Antibody Fv variants against a bacterial putative pterin-4-alpha-carbinolamine dehydratase

The binder covered a mostly helical surface of a bacterial putative pterin-4-alpha-carbinolamine dehydratase, where glutamates, an arginine and a lysine lay alongside nonpolar side chains. All structures and binding outcomes here came from computation, not from experiment.

Target sequence: MELISFHNIQNFLIELPGWKFENKCLVKEFKFNDYMAGITFVNRLAEQAEGENHHPDLEIGWCRVLVSCTSHDLGGVTDKDVMLAKIAEELF

Starting Fv: VH: QVQLQESGPGLVKPSQTLSLTCSFSGFSFSTEKGAIGWIRQPSGKGLEWLAHILRLDIESYNPSLKSRLTISKDTSKNQVSLKITSVTAADTAVYFCARISLKDRYIDSWGQGTLVTVSS VL: DIQMTQSTSSLSASVGDRVTITCRASQSIGNELNWYQQKPGKAVKLLIYWASNLQSGVPSRFSGSGSGTDYTLTISSLQQEDFATYFCQQMRRYRLTFGQGTKLEIK

The prefixes H: and L: mark the binder's heavy and light chains, and unprefixed residues belong to the target. Numbering is sequential along each chain. Each mutant was built on the running best, initially the starting Fv, and compared with it.

1. H:G34R + L:Y94P was predicted to diminish binding sharply. In the starting Fv, the backbone of H:Gly34 in CDR-H1 hydrogen-bonded to Glu90, and L:Tyr94 in CDR-L3 lay against Gln48 and Leu91. The mutant could not be placed reliably on the target. Arginine may have crowded the interface, or proline may have distorted its loop, but their effects could not be separated. Neither was kept.

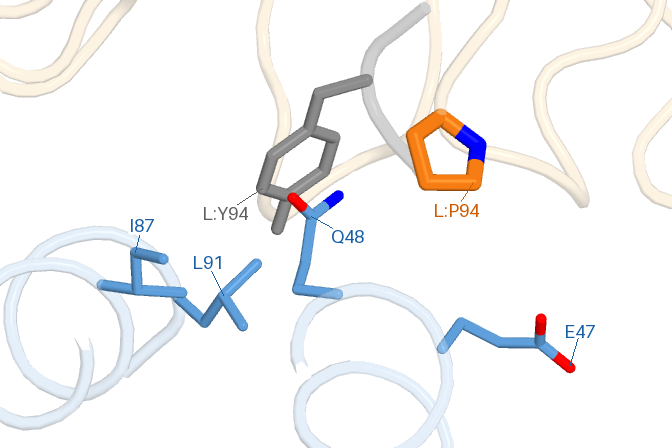
The L:Y94P replacement is shown near Glu47, Gln48, Ile87 and Leu91, with the old side chain gray, the new one orange and target residues blue. Throughout, dashed lines are the polar contacts of just the one model drawn; a bond that most other predictions lack is treated as absent in the text.

2. H:L54S improved the modelled interface and became the running best. Leucine at this CDR-H2 position had only rested against Glu90, whereas serine also hydrogen-bonded to it, suggesting that a small hydroxyl group suited the carboxylate better. Nearby, H:Leu56 gained packing and a backbone hydrogen bond with Glu90, and H:Lys103 reached Phe92. In exchange, Glu90 lost its packing with H:Lys33 and its bond to H:Gly34.

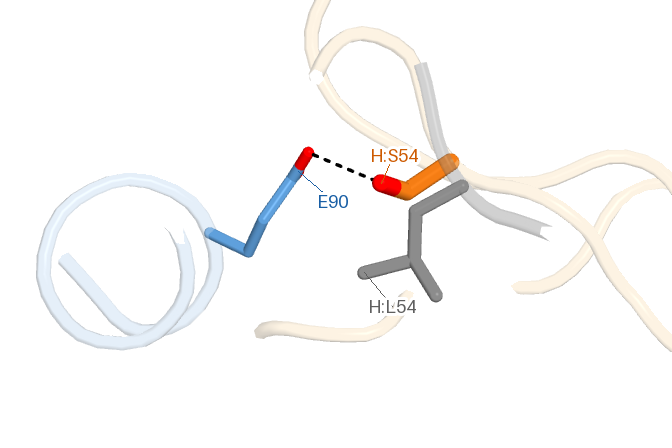
H:L54S is shown beside Glu90.

3. H:K103F was disfavored by the calculation and dropped. In CDR-H3, phenylalanine preserved the lysine's packing against Leu91 and Phe92 but not its backbone hydrogen bond to Arg44. The salt bridge from L:Glu32 in CDR-L1 to Arg44 also disappeared, so the rigid ring may have disturbed the fit around that arginine.

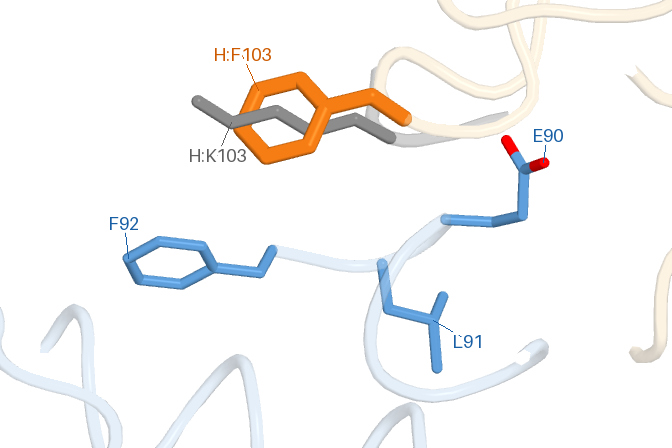
H:K103F is shown with Glu90, Leu91 and Phe92.

4. L:R93Y was expected to hurt binding and was not kept. In the running best, this CDR-L3 arginine touched Gly51, while the tyrosine leaned on Glu47 instead. Removing a positive charge beside an acidic stretch of helix was a plausible cost.

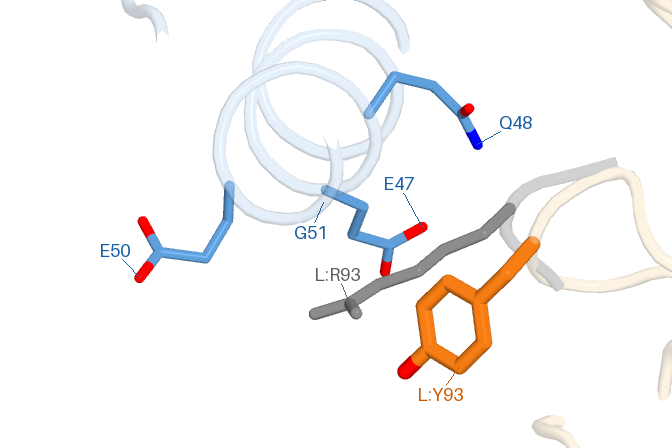
L:R93Y is shown among Glu47, Gln48, Glu50 and Gly51.

5. With H:G34K + H:L102E, the modelled interface deteriorated, and both replacements were discarded. H:Gly34 had only grazed Glu90, and lysine found no stable partner. In CDR-H3, H:Leu102 had packed against Glu90, and glutamate stayed there, bringing like charges together. Repulsion was a likely contributor, although neither replacement was tested alone.

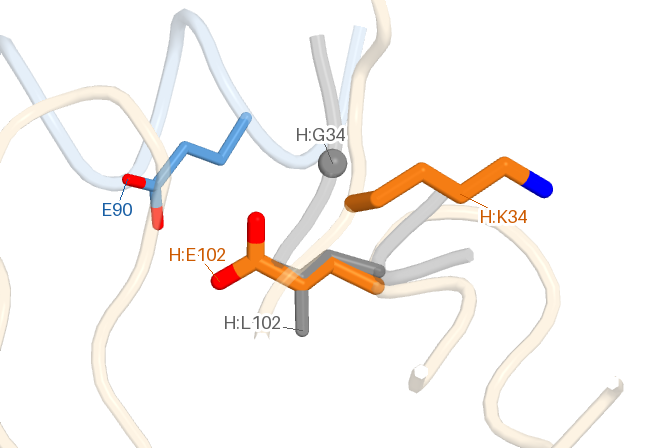
H:G34K + H:L102E is shown around Glu90.

6. H:K33N left predicted binding essentially unchanged, and the lysine stayed. It had hydrogen-bonded from CDR-H1 to the backbones of Glu89 and Phe92, while asparagine retained only the bond to Glu89. The charge and the reach to Phe92 therefore appeared dispensable.

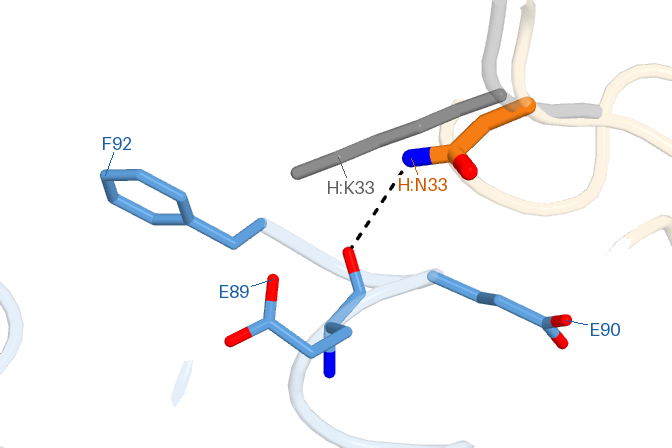
H:K33N is shown with Glu89, Glu90 and Phe92.

7. L:Q55E made no appreciable difference to the calculation and was not carried forward. Neither glutamine nor glutamate at this CDR-L2 position held a lasting contact with the target, which probably explained the indifference.

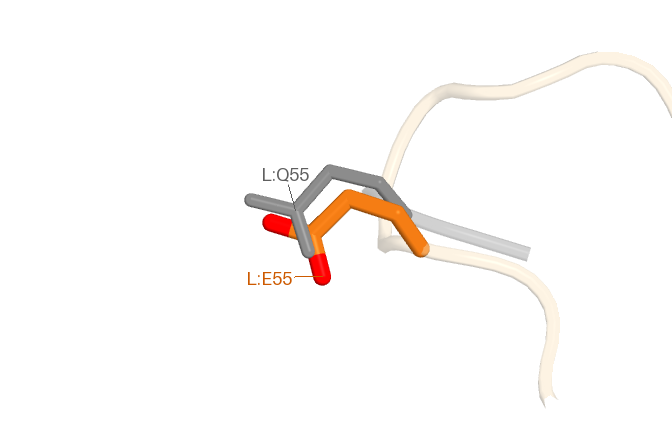
L:Q55E is shown with no target residue near enough to draw.

8. H:L56R was strongly disfavored by the calculation. From CDR-H2, H:Leu56 had nestled against Lys86, Glu89 and Glu90, with its backbone hydrogen-bonded to Lys86 and Glu90. The mutant gave no dependable model of the complex, so crowding or repulsion by Lys86 remained conjecture. Leucine was retained.

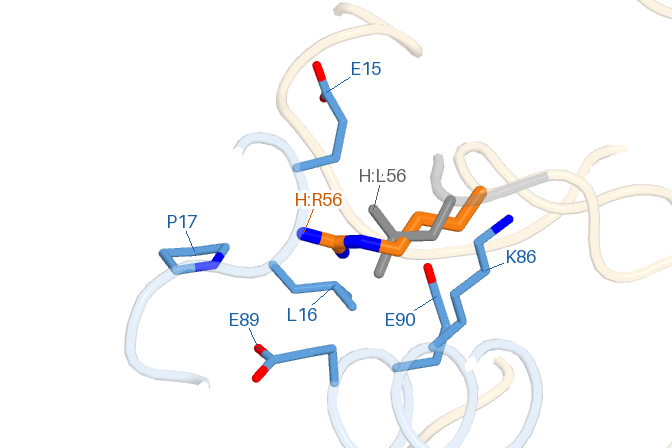
H:L56R is shown with Glu15, Leu16, Pro17, Lys86, Glu89 and Glu90.

9. H:L56W was predicted to diminish binding and was set aside. Tryptophan still covered Lys86, Glu89 and Glu90, but the backbone hydrogen bonds were gone. Its bulk may have held the loop's main chain away from the helix.

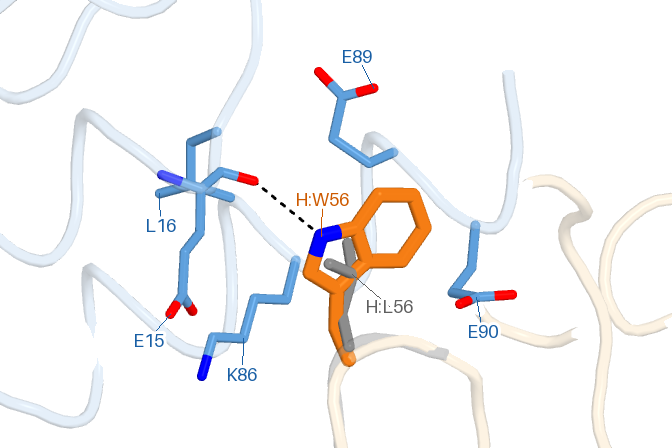
H:L56W is shown with Glu15, Leu16, Lys86, Glu89 and Glu90.

10. H:S54K made the modelled interface deteriorate, so serine remained. Lysine touched Glu90 without hydrogen-bonding to it, while H:Leu56 lost its packing with Glu90 and H:Lys103 lost Phe92. Together with the leucine result, this suggested that small size and a well-placed hydroxyl mattered more here than an opposite charge.

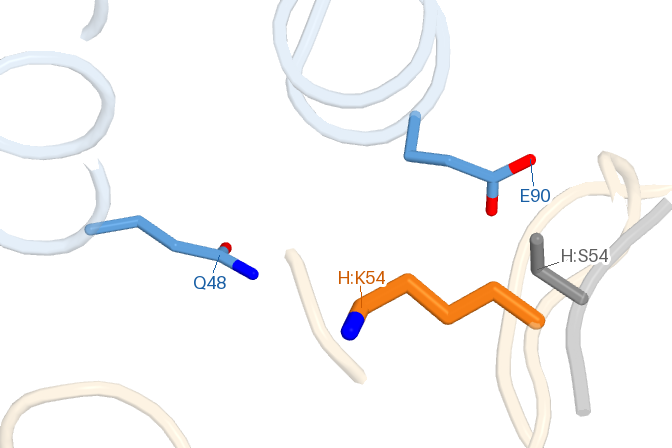
H:S54K is shown near Gln48 and Glu90.

11. L:Y94L was predicted to boost binding greatly and joined H:L54S in the running best. Leucine kept the tyrosine's contact with Gln48 but gave up Leu91. New backbone hydrogen bonds ran from H:Arg55 to Glu90 and from L:Arg93 to Glu47. Removing the tyrosine may have let both chains settle more closely, since the contacts at the replaced position did not by themselves explain so large a gain.

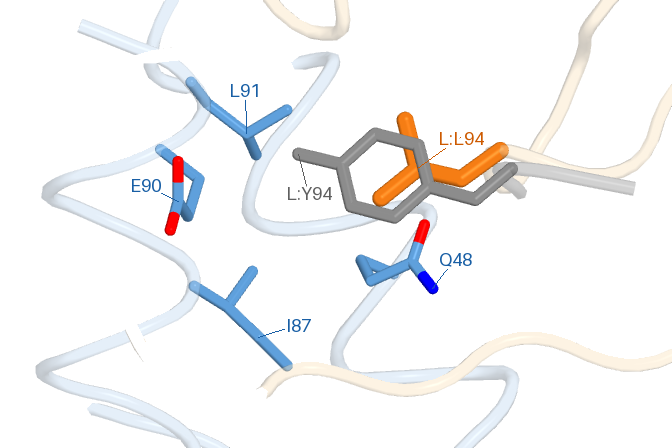
L:Y94L is shown with Gln48, Ile87, Glu90 and Leu91.

12. H:L56K + H:K103V was expected to hurt binding severely, and neither replacement was kept. H:Lys56 maintained the leucine's contacts with Lys86 and Glu90 and added a hydrogen bond to the backbone of Glu15, but it lost Glu89. The shorter H:Val103 kept the backbone bond to Arg44 and the packing with Leu91 but no longer reached Phe92. Thinner packing may have contributed, though the cost could not be assigned to either position.

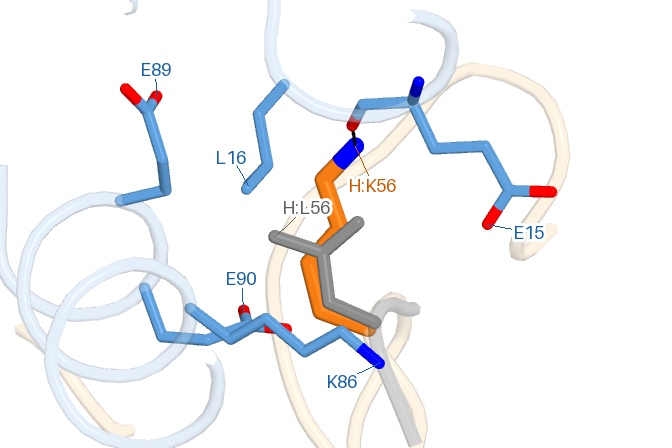
H:L56K is shown with Glu15, Leu16, Lys86, Glu89 and Glu90.

13. L:L94F was roughly neutral in the calculation, leaving the running best unchanged. Where leucine had met only Gln48, phenylalanine also reached Ile87 and Leu91 and made a backbone hydrogen bond to Gln48. The wider contact brought no evident advantage. Because phenylalanine matched leucine, tyrosine's drawback was more probably its hydroxyl than its ring.

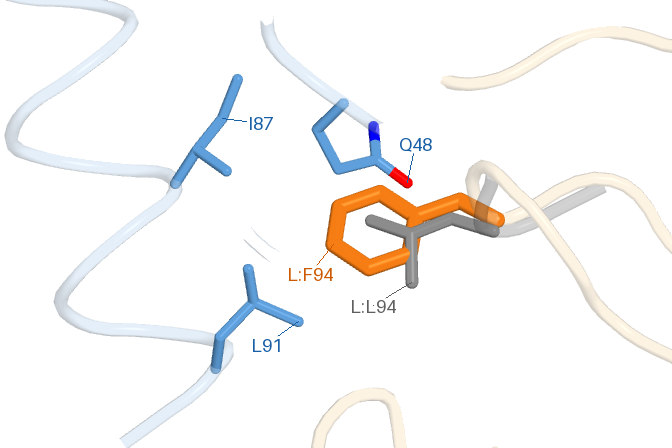
L:L94F is shown against Gln48, Ile87 and Leu91.

14. H:R105L + L:L94F was favored by the calculation and became the running best. In CDR-H3, H:Arg105 had formed a salt bridge with Glu47 but also pressed against the like-charged Arg44. Leucine gave up the bridge and kept the Arg44 packing without the repulsion. L:Phe94 again spread from Gln48 to Ile87 and Leu91, and H:Ile58 gained contact with Glu90. L:Arg93 traded its own backbone bonds to Glu47 and Gln48 for a salt bridge with Glu47 and a hydrogen bond to that residue's backbone. Since L:L94F alone was neutral, the gain pointed to H:R105L, at least alongside phenylalanine.

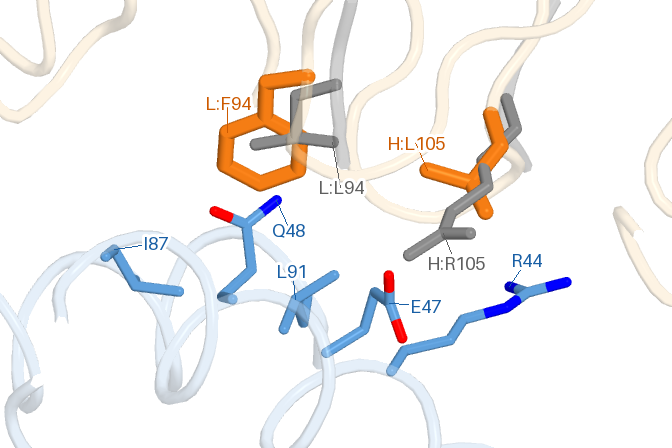
H:R105L + L:L94F is shown with Arg44, Glu47, Gln48, Ile87 and Leu91.

15. L:R93Y, on this newer background, was predicted to diminish binding and was dropped. Tyrosine still lay against Glu47 and Gly51 but lost the arginine's salt bridge and hydrogen bond with Glu47, along with its Glu50 contact. L:Glu32 also came close to Glu47, suggesting that the arginine had helped offset a cluster of negative charge.

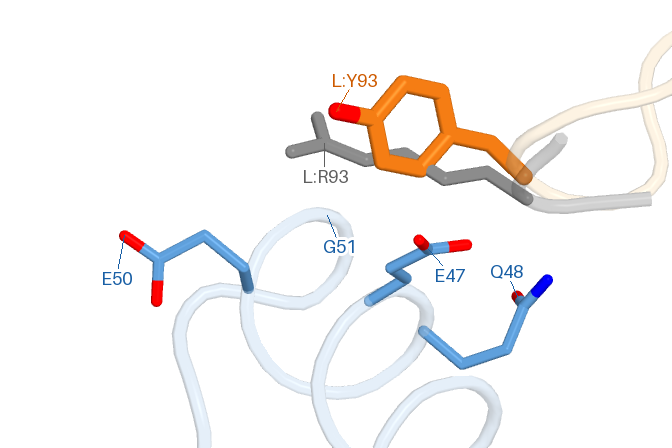
L:R93Y is shown beside Glu47, Gln48, Glu50 and Gly51.

The best design overall was mutant 14, which differed from the start by H:L54S + H:R105L + L:Y94F. Its interface was modelled with confidence, and the calculation favored it over the starting Fv by a wide margin.

Final Fv: VH: QVQLQESGPGLVKPSQTLSLTCSFSGFSFSTEKGAIGWIRQPSGKGLEWLAHISRLDIESYNPSLKSRLTISKDTSKNQVSLKITSVTAADTAVYFCARISLKDLYIDSWGQGTLVTVSS VL: DIQMTQSTSSLSASVGDRVTITCRASQSIGNELNWYQQKPGKAVKLLIYWASNLQSGVPSRFSGSGSGTDYTLTISSLQQEDFATYFCQQMRRFRLTFGQGTKLEIK

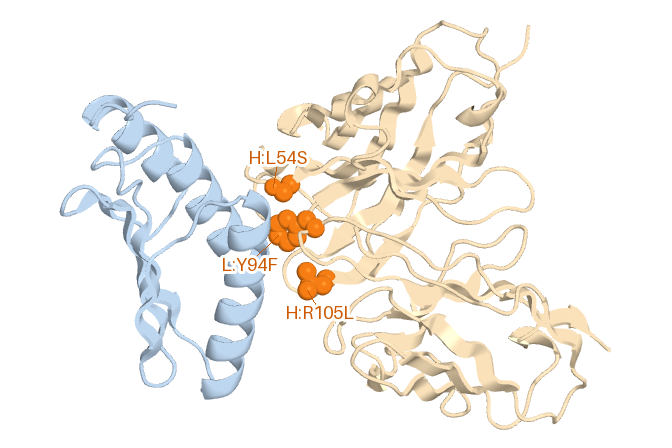
The whole final complex is shown with the target pale blue, the binder pale orange and the side chains that differ from the start as orange spheres.

The predictions favored a binder that surrounded Glu90, with a small hydrogen-bonding side chain at H:Ser54, backbone bonds from H:Gly34, H:Arg55 and H:Leu56, and aliphatic packing from H:Leu56, H:Ile58 and H:Leu102. Around Arg44, they favored uncharged H:Leu105, acidic L:Glu32 and the backbone of H:Lys103, whose long, flexible side chain also reached Leu91 and Phe92. Glu47 was paired with positive charge from L:Arg92 and L:Arg93, while the patch by Gln48 suited leucine or phenylalanine at L:94.

The calculation disfavored tyrosine at L:93 or L:94, leucine or lysine at H:54, arginine or tryptophan at H:56, and phenylalanine at H:103. With less certainty, because the evidence came from paired replacements, it also argued against long basic residues at H:34, lysine at H:56, valine at H:103, proline at L:94 and an acid facing Glu90 at H:102.